Tuning a nanobody against a Streptomyces STAS domain protein

The target is a STAS domain-containing protein from Streptomyces, and the sequence used here may cover just one domain of it. The site is a helical surface where hydrophobic side chains lie among acidic and basic ones.

Target sequence: MSLPSYPLAGRRVIKVYDVIDIGTMARVESELFPLIRDCSARGVVIDLHAPLLTSTGIDLLLAARDLAVRHGLAWSVVARRPAPHRVTAITGTTYALGLCADLKDALRIATPPTGRC

Starting nanobody: DVQLVESGGGLVHPGGSLRLSCAASGRTFDIIAMGWFRQAPGKDREFVAAIILSNGRTYYADSVQGRFTISRDNDKNSVYLQMNSLKPEDTAVYYCAAKEWLTGVGEPEAYDYWGRGTQVTVSS

Structure prediction before any mutation:
């Protein structure tokens, strides 16, 4: 079963409900990376509904961001739950992930941090 | 559609050093990780080292930890293996490999692209 996704405002929004951890990581990447590689929109938004964000999840999302940037795609992550915002703030990864609180903020990001590559 | 070319192999005395290089070309946009494997005569291909291109995280086989260092050059899609304190047991053909997935860095089955290999011989 592929991750749910839909077009919005020139972006491909990809919804992630599962906590990304060692047990789910292979499945999530097998569904996520093809959506990025085959994306015809101008960018990708990860709509993260999971209640937690692990260090494994941060690693996967950073690899996905790097992949998206190399494909010329705009990138942002929306975290719906409080814990991912806390973890990224503590680990200093908020900016690298392009983390936003809601879709409206994510869609306003015209130039995600493409210079990091 | 990805080509991997190794270089830097050769003959060296025990205790010596070599630096292997691997250049990736072609459709490199999709490469997530690169690594090195080796195969000695009569043995299975074994993991040596890998690096995740997005964050620089490295992985090493126990047998080479502390002696070998993998590194990358983001500008050229190249990885390097610095091999110090070489032992006769390091003698093998060394293969560069690349993968499109984050998981399975130590598993040869998880790698999508392979180079032809370069011989490293450690002998008196």
């Amino acid at each position: 079963m592929s991750l749910p996704s839909y077009p919005l405002a020139g972006r491909r929004v990809i919804k992630v409900y599962d906590v990304i951890d060692i047990g789910t990581m292979a499945r999530v990447e097998s569904e996520l990376f093809p959506l990025i590689r085959d994306c015809s929109a101008r960018g990708v938004v990860i709509d993260l509904h999971a209640p937690l964000l692990t260090s494994t999840g941060i690693d996967l999302l950073l690899a996905a961001r790097d992949l998206a940037v190399r494909h010329g795609l705009a990138w942002s992550v929306v975290a719906r739950r409080p814990a991912p915002h806390r973890v990224t703030a503590i680990t200093g990864t908020t900016y690298a992930l392009g983390l936003c609180a809601d879709l409206k903020d994510a869609l306003r990001i015209a130039t995600p941090p493409t210079g990091r590559c | 559609d990805v080509q991997l070319v190794e270089s830097g192999g050769g003959l060296v005395h025990p205790g010596g050093s070599l630096r292997l290089s691997c250049a990736a070309s072609g459709r490199t946009f999709d490469i997530i990780a690169m690594g090195w494997f080796r195969q000695a005569p009569g043995k299975d291909r074994e993991f040596v080292a890998a690096i995740i291109l997005s964050n620089g995280r490295t992985y090493y086989a126990d047998s080479v930890q502390g002696r070998f260092t993998i590194s990358r050059d983001n500008d050229k899609n190249s990885v390097y293996l610095q091999m110090n304190s070489l032992k006769p047991e390091d003698t093998a053909v060394y293969y560069c490999a690349a993968k499109e997935w984050l998981t399975g860095v130590g598993e040869p089955e998880a790698y999508d692209y392979w180079g032809r290999g370069t011989q490293v011989t450690v002998s008196s």

Residues are numbered sequentially along each chain, without an antibody numbering scheme. None of these nanobodies has been made or tested, so every structure and binding effect is computed.

All three of the starting nanobody's binding loops reach the site. In CDR1, D30 forms a salt bridge with target R37, while the neighboring backbone hydrogen-bonds to target R70. In CDR2, S54 rests against target A63 and D66, and R57 pairs with target D59. In CDR3, W101, L102 and T103 gather around target E29. Each design below is built on, and compared with, the current lead, meaning the best design so far.

1. I31T makes predicted binding no different, or nearly so. This CDR1 residue hydrogen-bonds to target R70 through its backbone, which threonine can do as readily as isoleucine. That probably explains why a smaller, more polar side chain is tolerated. The starting nanobody remains the current lead.

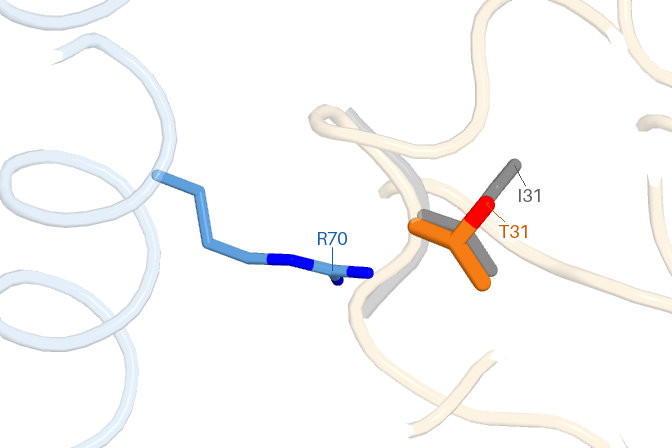
I31T beside target R70, with the old side chain in gray, the new one in orange and the target in blue. Here and below, any dashes link polar atoms that lie close in one sampled model; the discussion ignores those that don't recur across predictions.

2. The T28H+F29W+D30L variant will presumably bind far more weakly than the current lead. Before the change, the backbone of CDR1 residues T28 and F29 holds target R70, while D30 pairs with target R37 and hydrogen-bonds to target H71. Afterward, the nanobody cannot be placed reliably on the target. Leucine cannot replace aspartate's charge, which is a plausible cause, but the larger rings next door could also be responsible. The changes are dropped.

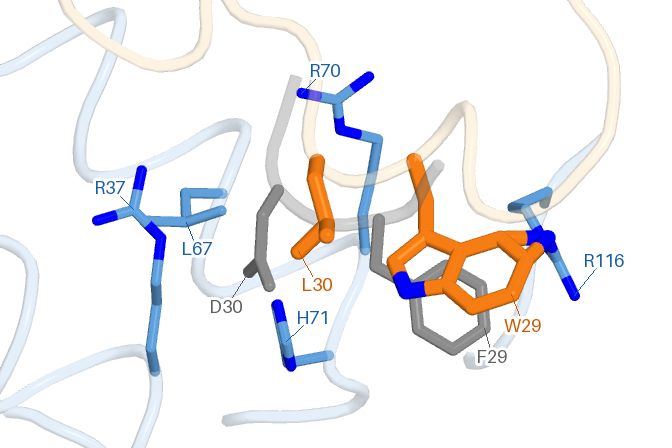
F29W and D30L with target R37, L67, R70, H71 and R116.

3. Per the model, binding after T28P+D30Q+I31W moves sharply downward from the current lead. Again, no trustworthy bound structure emerges. Glutamine removes the charge that faces target R37, while proline and tryptophan may distort the CDR1 backbone that meets target R70. Their effects cannot be separated, and none is kept.

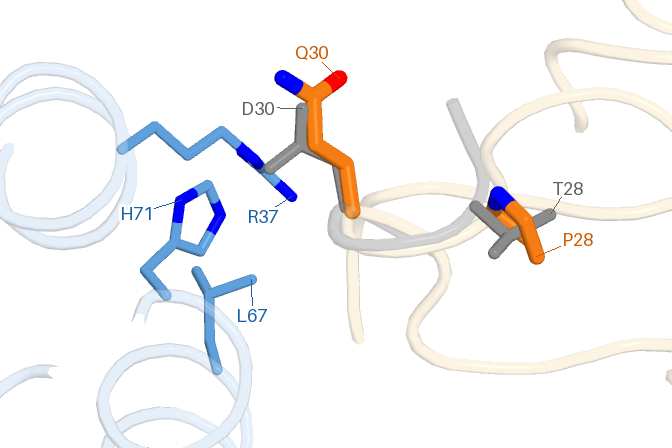
D30Q and T28P with target R37, L67 and H71.

4. I32V+T103S+V105L makes predicted binding stronger. In CDR1, V32 still touches target F33 but no longer reaches target L67. In CDR3, S103 gives up target M25 while keeping its contact with target A26 and its hydrogen bonding to target E29. Binder position 105 has no lasting contact before or after. Elsewhere, binder N55 gains a hydrogen bond to target D59, binder R57 settles against that same aspartate, and binder L102 reaches target A63. Smaller side chains may let the loops seat more closely, though no single change can take the credit. This design becomes the current lead.

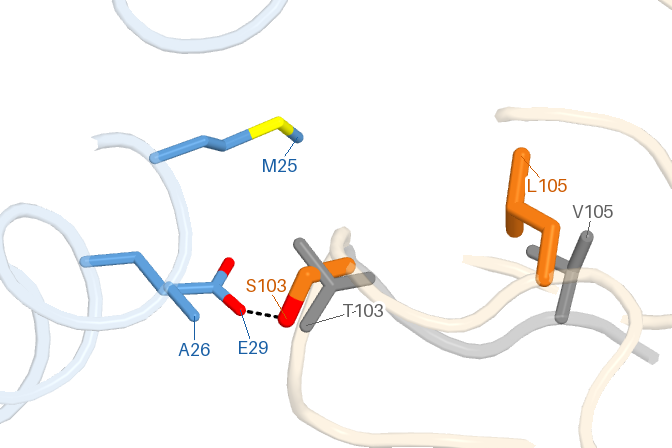
T103S and V105L with target M25, A26 and E29.

5. The A110K variant is expected to bind more strongly than the current lead. Neither alanine nor lysine at this CDR3 position holds on to the target, so the contacts do not explain the gain. An effect on loop shape or overall charge is possible. K110 is carried forward.

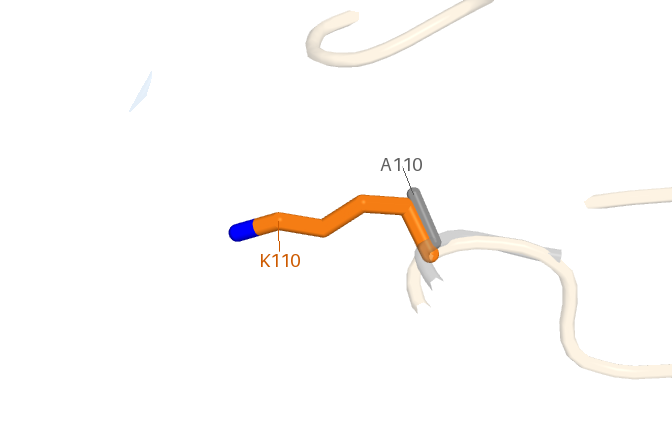
A110K, with no target residue near enough to draw.

6. Modelled binding after I52Y+E100P+S103E falls far below the current lead. In CDR2, Y52 leans on target D59, which isoleucine only grazes. In CDR3, P100 retains the backbone hydrogen bond to target R37, and E103 keeps its backbone bond to target E29 but loses the side-chain one. Binder F29 also gains contact with target R70. Putting a negative charge beside target E29 is a likely cost, although the tyrosine or proline may contribute. The current lead stays.

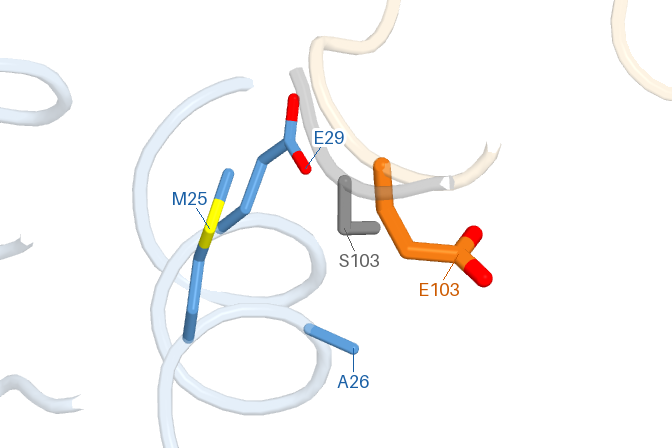
S103E with target M25, A26 and E29.

7. I31R makes computed binding weaker. The CDR1 backbone bond to target R70 survives, and binder F29 moves against that arginine, but the salt bridge between binder framework residue K76 and target D66 disappears. Since threonine is tolerated here, arginine's length or charge may be shifting how the nanobody sits. I31 is retained.

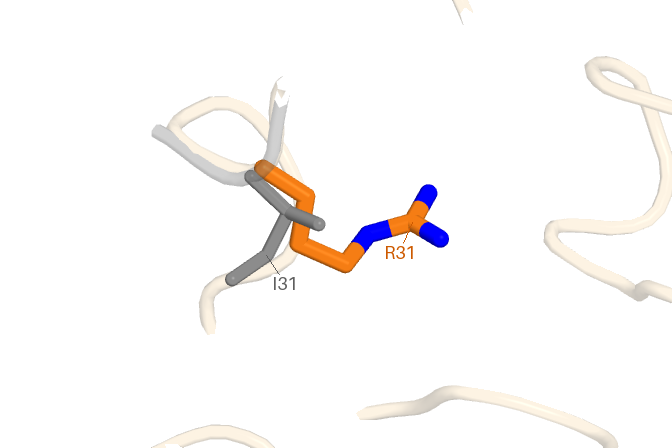
I31R, with no target residue close enough to show.

8. The L102V variant is predicted to bind more weakly than the current lead. This CDR3 leucine nestles among target M25, D59, L60 and A63. Valine keeps target M25, L60 and the backbone bond to target E29, and picks up target F33, but loses D59 and A63. Binder F29 and S54 gain contacts, while binder T28 loses its bond to target R70. Valine seems too short to span the patch, and leucine stays.

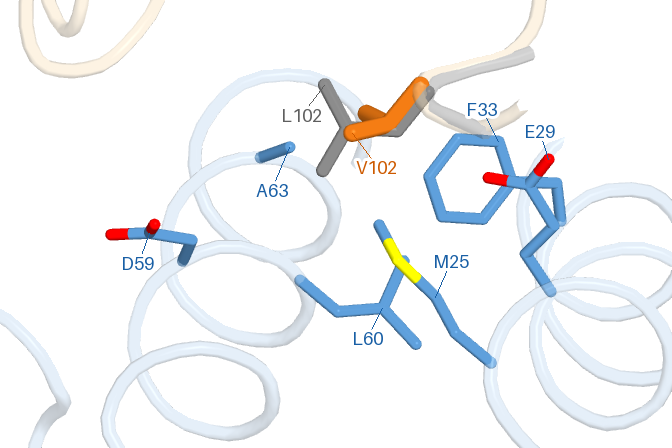
L102V with target M25, E29, F33, D59, L60 and A63.

9. Per the model, binding after W101Y moves neither clearly up nor down from the current lead. The CDR3 tryptophan lies across target E29, S30, F33 and P34, and tyrosine covers all of that except P34. A smaller aromatic ring apparently does much the same job. With no clear gain, W101 is kept.

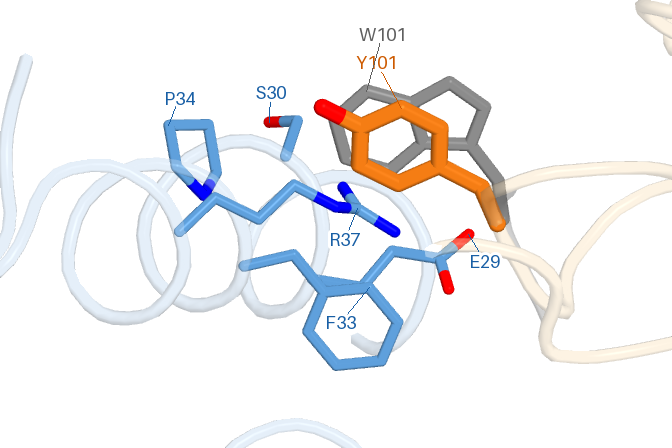
W101Y with target E29, S30, F33, P34 and R37.

10. W101G makes predicted binding far weaker. Glycine only brushes target E29 and F33, leaving the surface under the ring largely uncovered, and a new contact between binder F29 and target R70 does not compensate. Taken with the tyrosine result, this suggests that the position needs a broad side chain. Glycine may also loosen CDR3. The change is discarded.

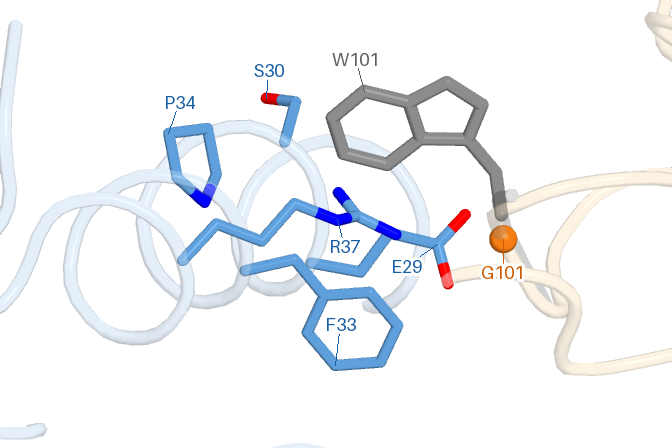
W101G with target E29, S30, F33, P34 and R37.

11. The S54H variant is expected to bind much more weakly than the current lead. In CDR2, histidine keeps serine's contacts with target A63 and D66, adds target L62 and hydrogen-bonds to the A63 backbone. Other links give way, however: binder T28 with target R70, binder V32 with target F33, and binder N55 with target D59. The ring may gain its local contacts by pushing the rest of the nanobody out of position. Serine stays.

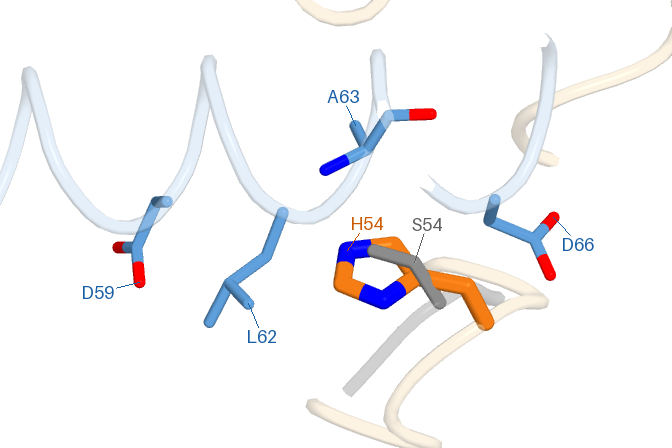
S54H with target D59, L62, A63 and D66.

12. Computed binding after L102A drops steeply relative to the current lead. Alanine's methyl group is unlikely to fill the space that the CDR3 leucine occupies among target M25, D59, L60 and A63, and the binding arrangement becomes uncertain. The decline from leucine to valine to alanine suggests that this position is a hydrophobic anchor whose reach matters. The current lead is unchanged.

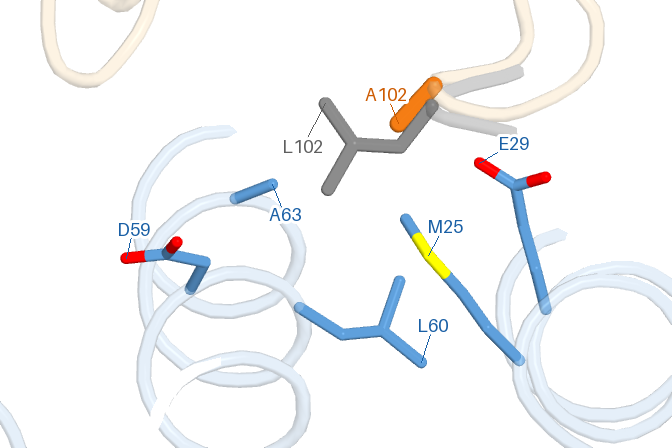
L102A with target M25, E29, D59, L60 and A63.

13. S54G makes modelled binding weaker. Glycine loses the contact with target A63 and only skims target D66, although binder N55 now touches target L62. Since histidine also does worse, this CDR2 position seems to suit a side chain large enough to meet the helix without crowding it. S54 is retained.

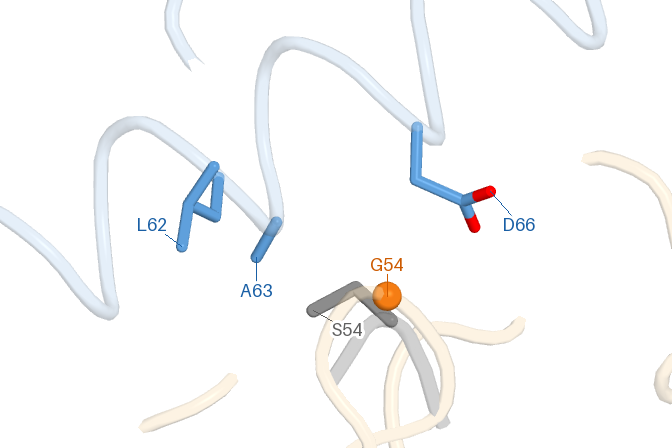
S54G with target L62, A63 and D66.

14. The F29I variant is predicted to bind more strongly than the current lead. Phenylalanine at this CDR1 position offers only a backbone hydrogen bond to target R70. Isoleucine keeps that bond and also rests against target R70 and H71, so its compact, branched shape probably fits this end of the helix better. This design becomes the current lead.

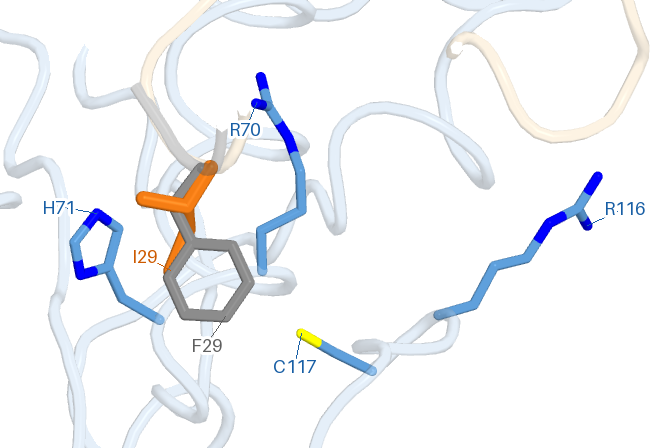
F29I with target R70, H71, R116 and C117.

15. Per the model, binding after V32Y moves far below the current lead. The CDR1 valine sits against target F33, whereas the tyrosine variant has no dependable bound structure to inspect. Isoleucine and valine both fit here, so a large ring may simply lack room. The change is dropped.

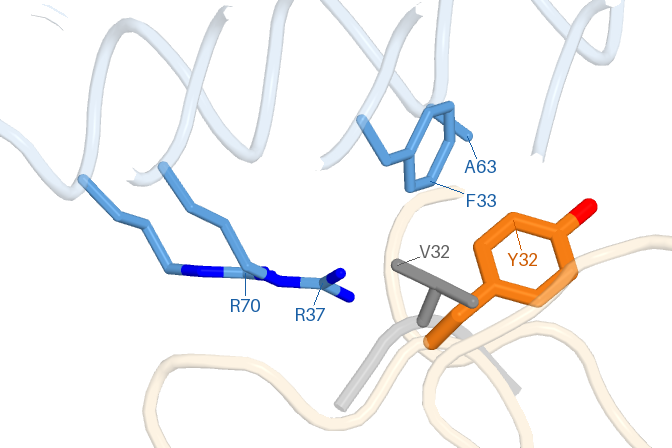
V32Y with target F33, R37, A63 and R70.

The best design overall carries F29I+I32V+T103S+V105L+A110K. It is predicted to bind far better than the starting nanobody, and its interface is modelled with confidence.

Final nanobody: DVQLVESGGGLVHPGGSLRLSCAASGRTIDIVAMGWFRQAPGKDREFVAAIILSNGRTYYADSVQGRFTISRDNDKNSVYLQMNSLKPEDTAVYYCAAKEWLSGLGEPEKYDYWGRGTQVTVSS

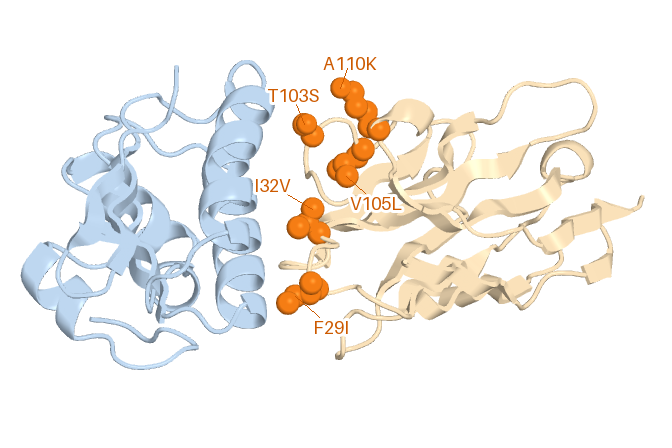
The final complex, with the target in pale blue, the nanobody in pale orange and side chains that differ from the start as orange spheres.

So what does this target want from a binder? In CDR3, the predictions favor an aromatic ring at 101 lying over target F33, a leucine at 102 reaching from target M25 to A63, and a small hydroxyl side chain at 103 bonding to target E29. Lysine at binder position 110 also helps, for reasons the contacts do not reveal.

In CDR1, they favor isoleucine at 29 against target R70 and H71, and a compact hydrophobic residue at 32 against target F33. Binder D30 looks worth keeping for its salt bridge to target R37, though it is never changed alone. Along the acidic part of the site, the favored arrangement puts binder N55 and R57 on target D59, and binder S54 and K76 on target D66.

The predictions argue against stripping the ring from binder position 101, shortening 102, placing a bulky ring at 32 or 54, or using glycine at 54 or arginine at 31. An acidic residue facing target E29 is also suspect, although that evidence comes only from a combined change.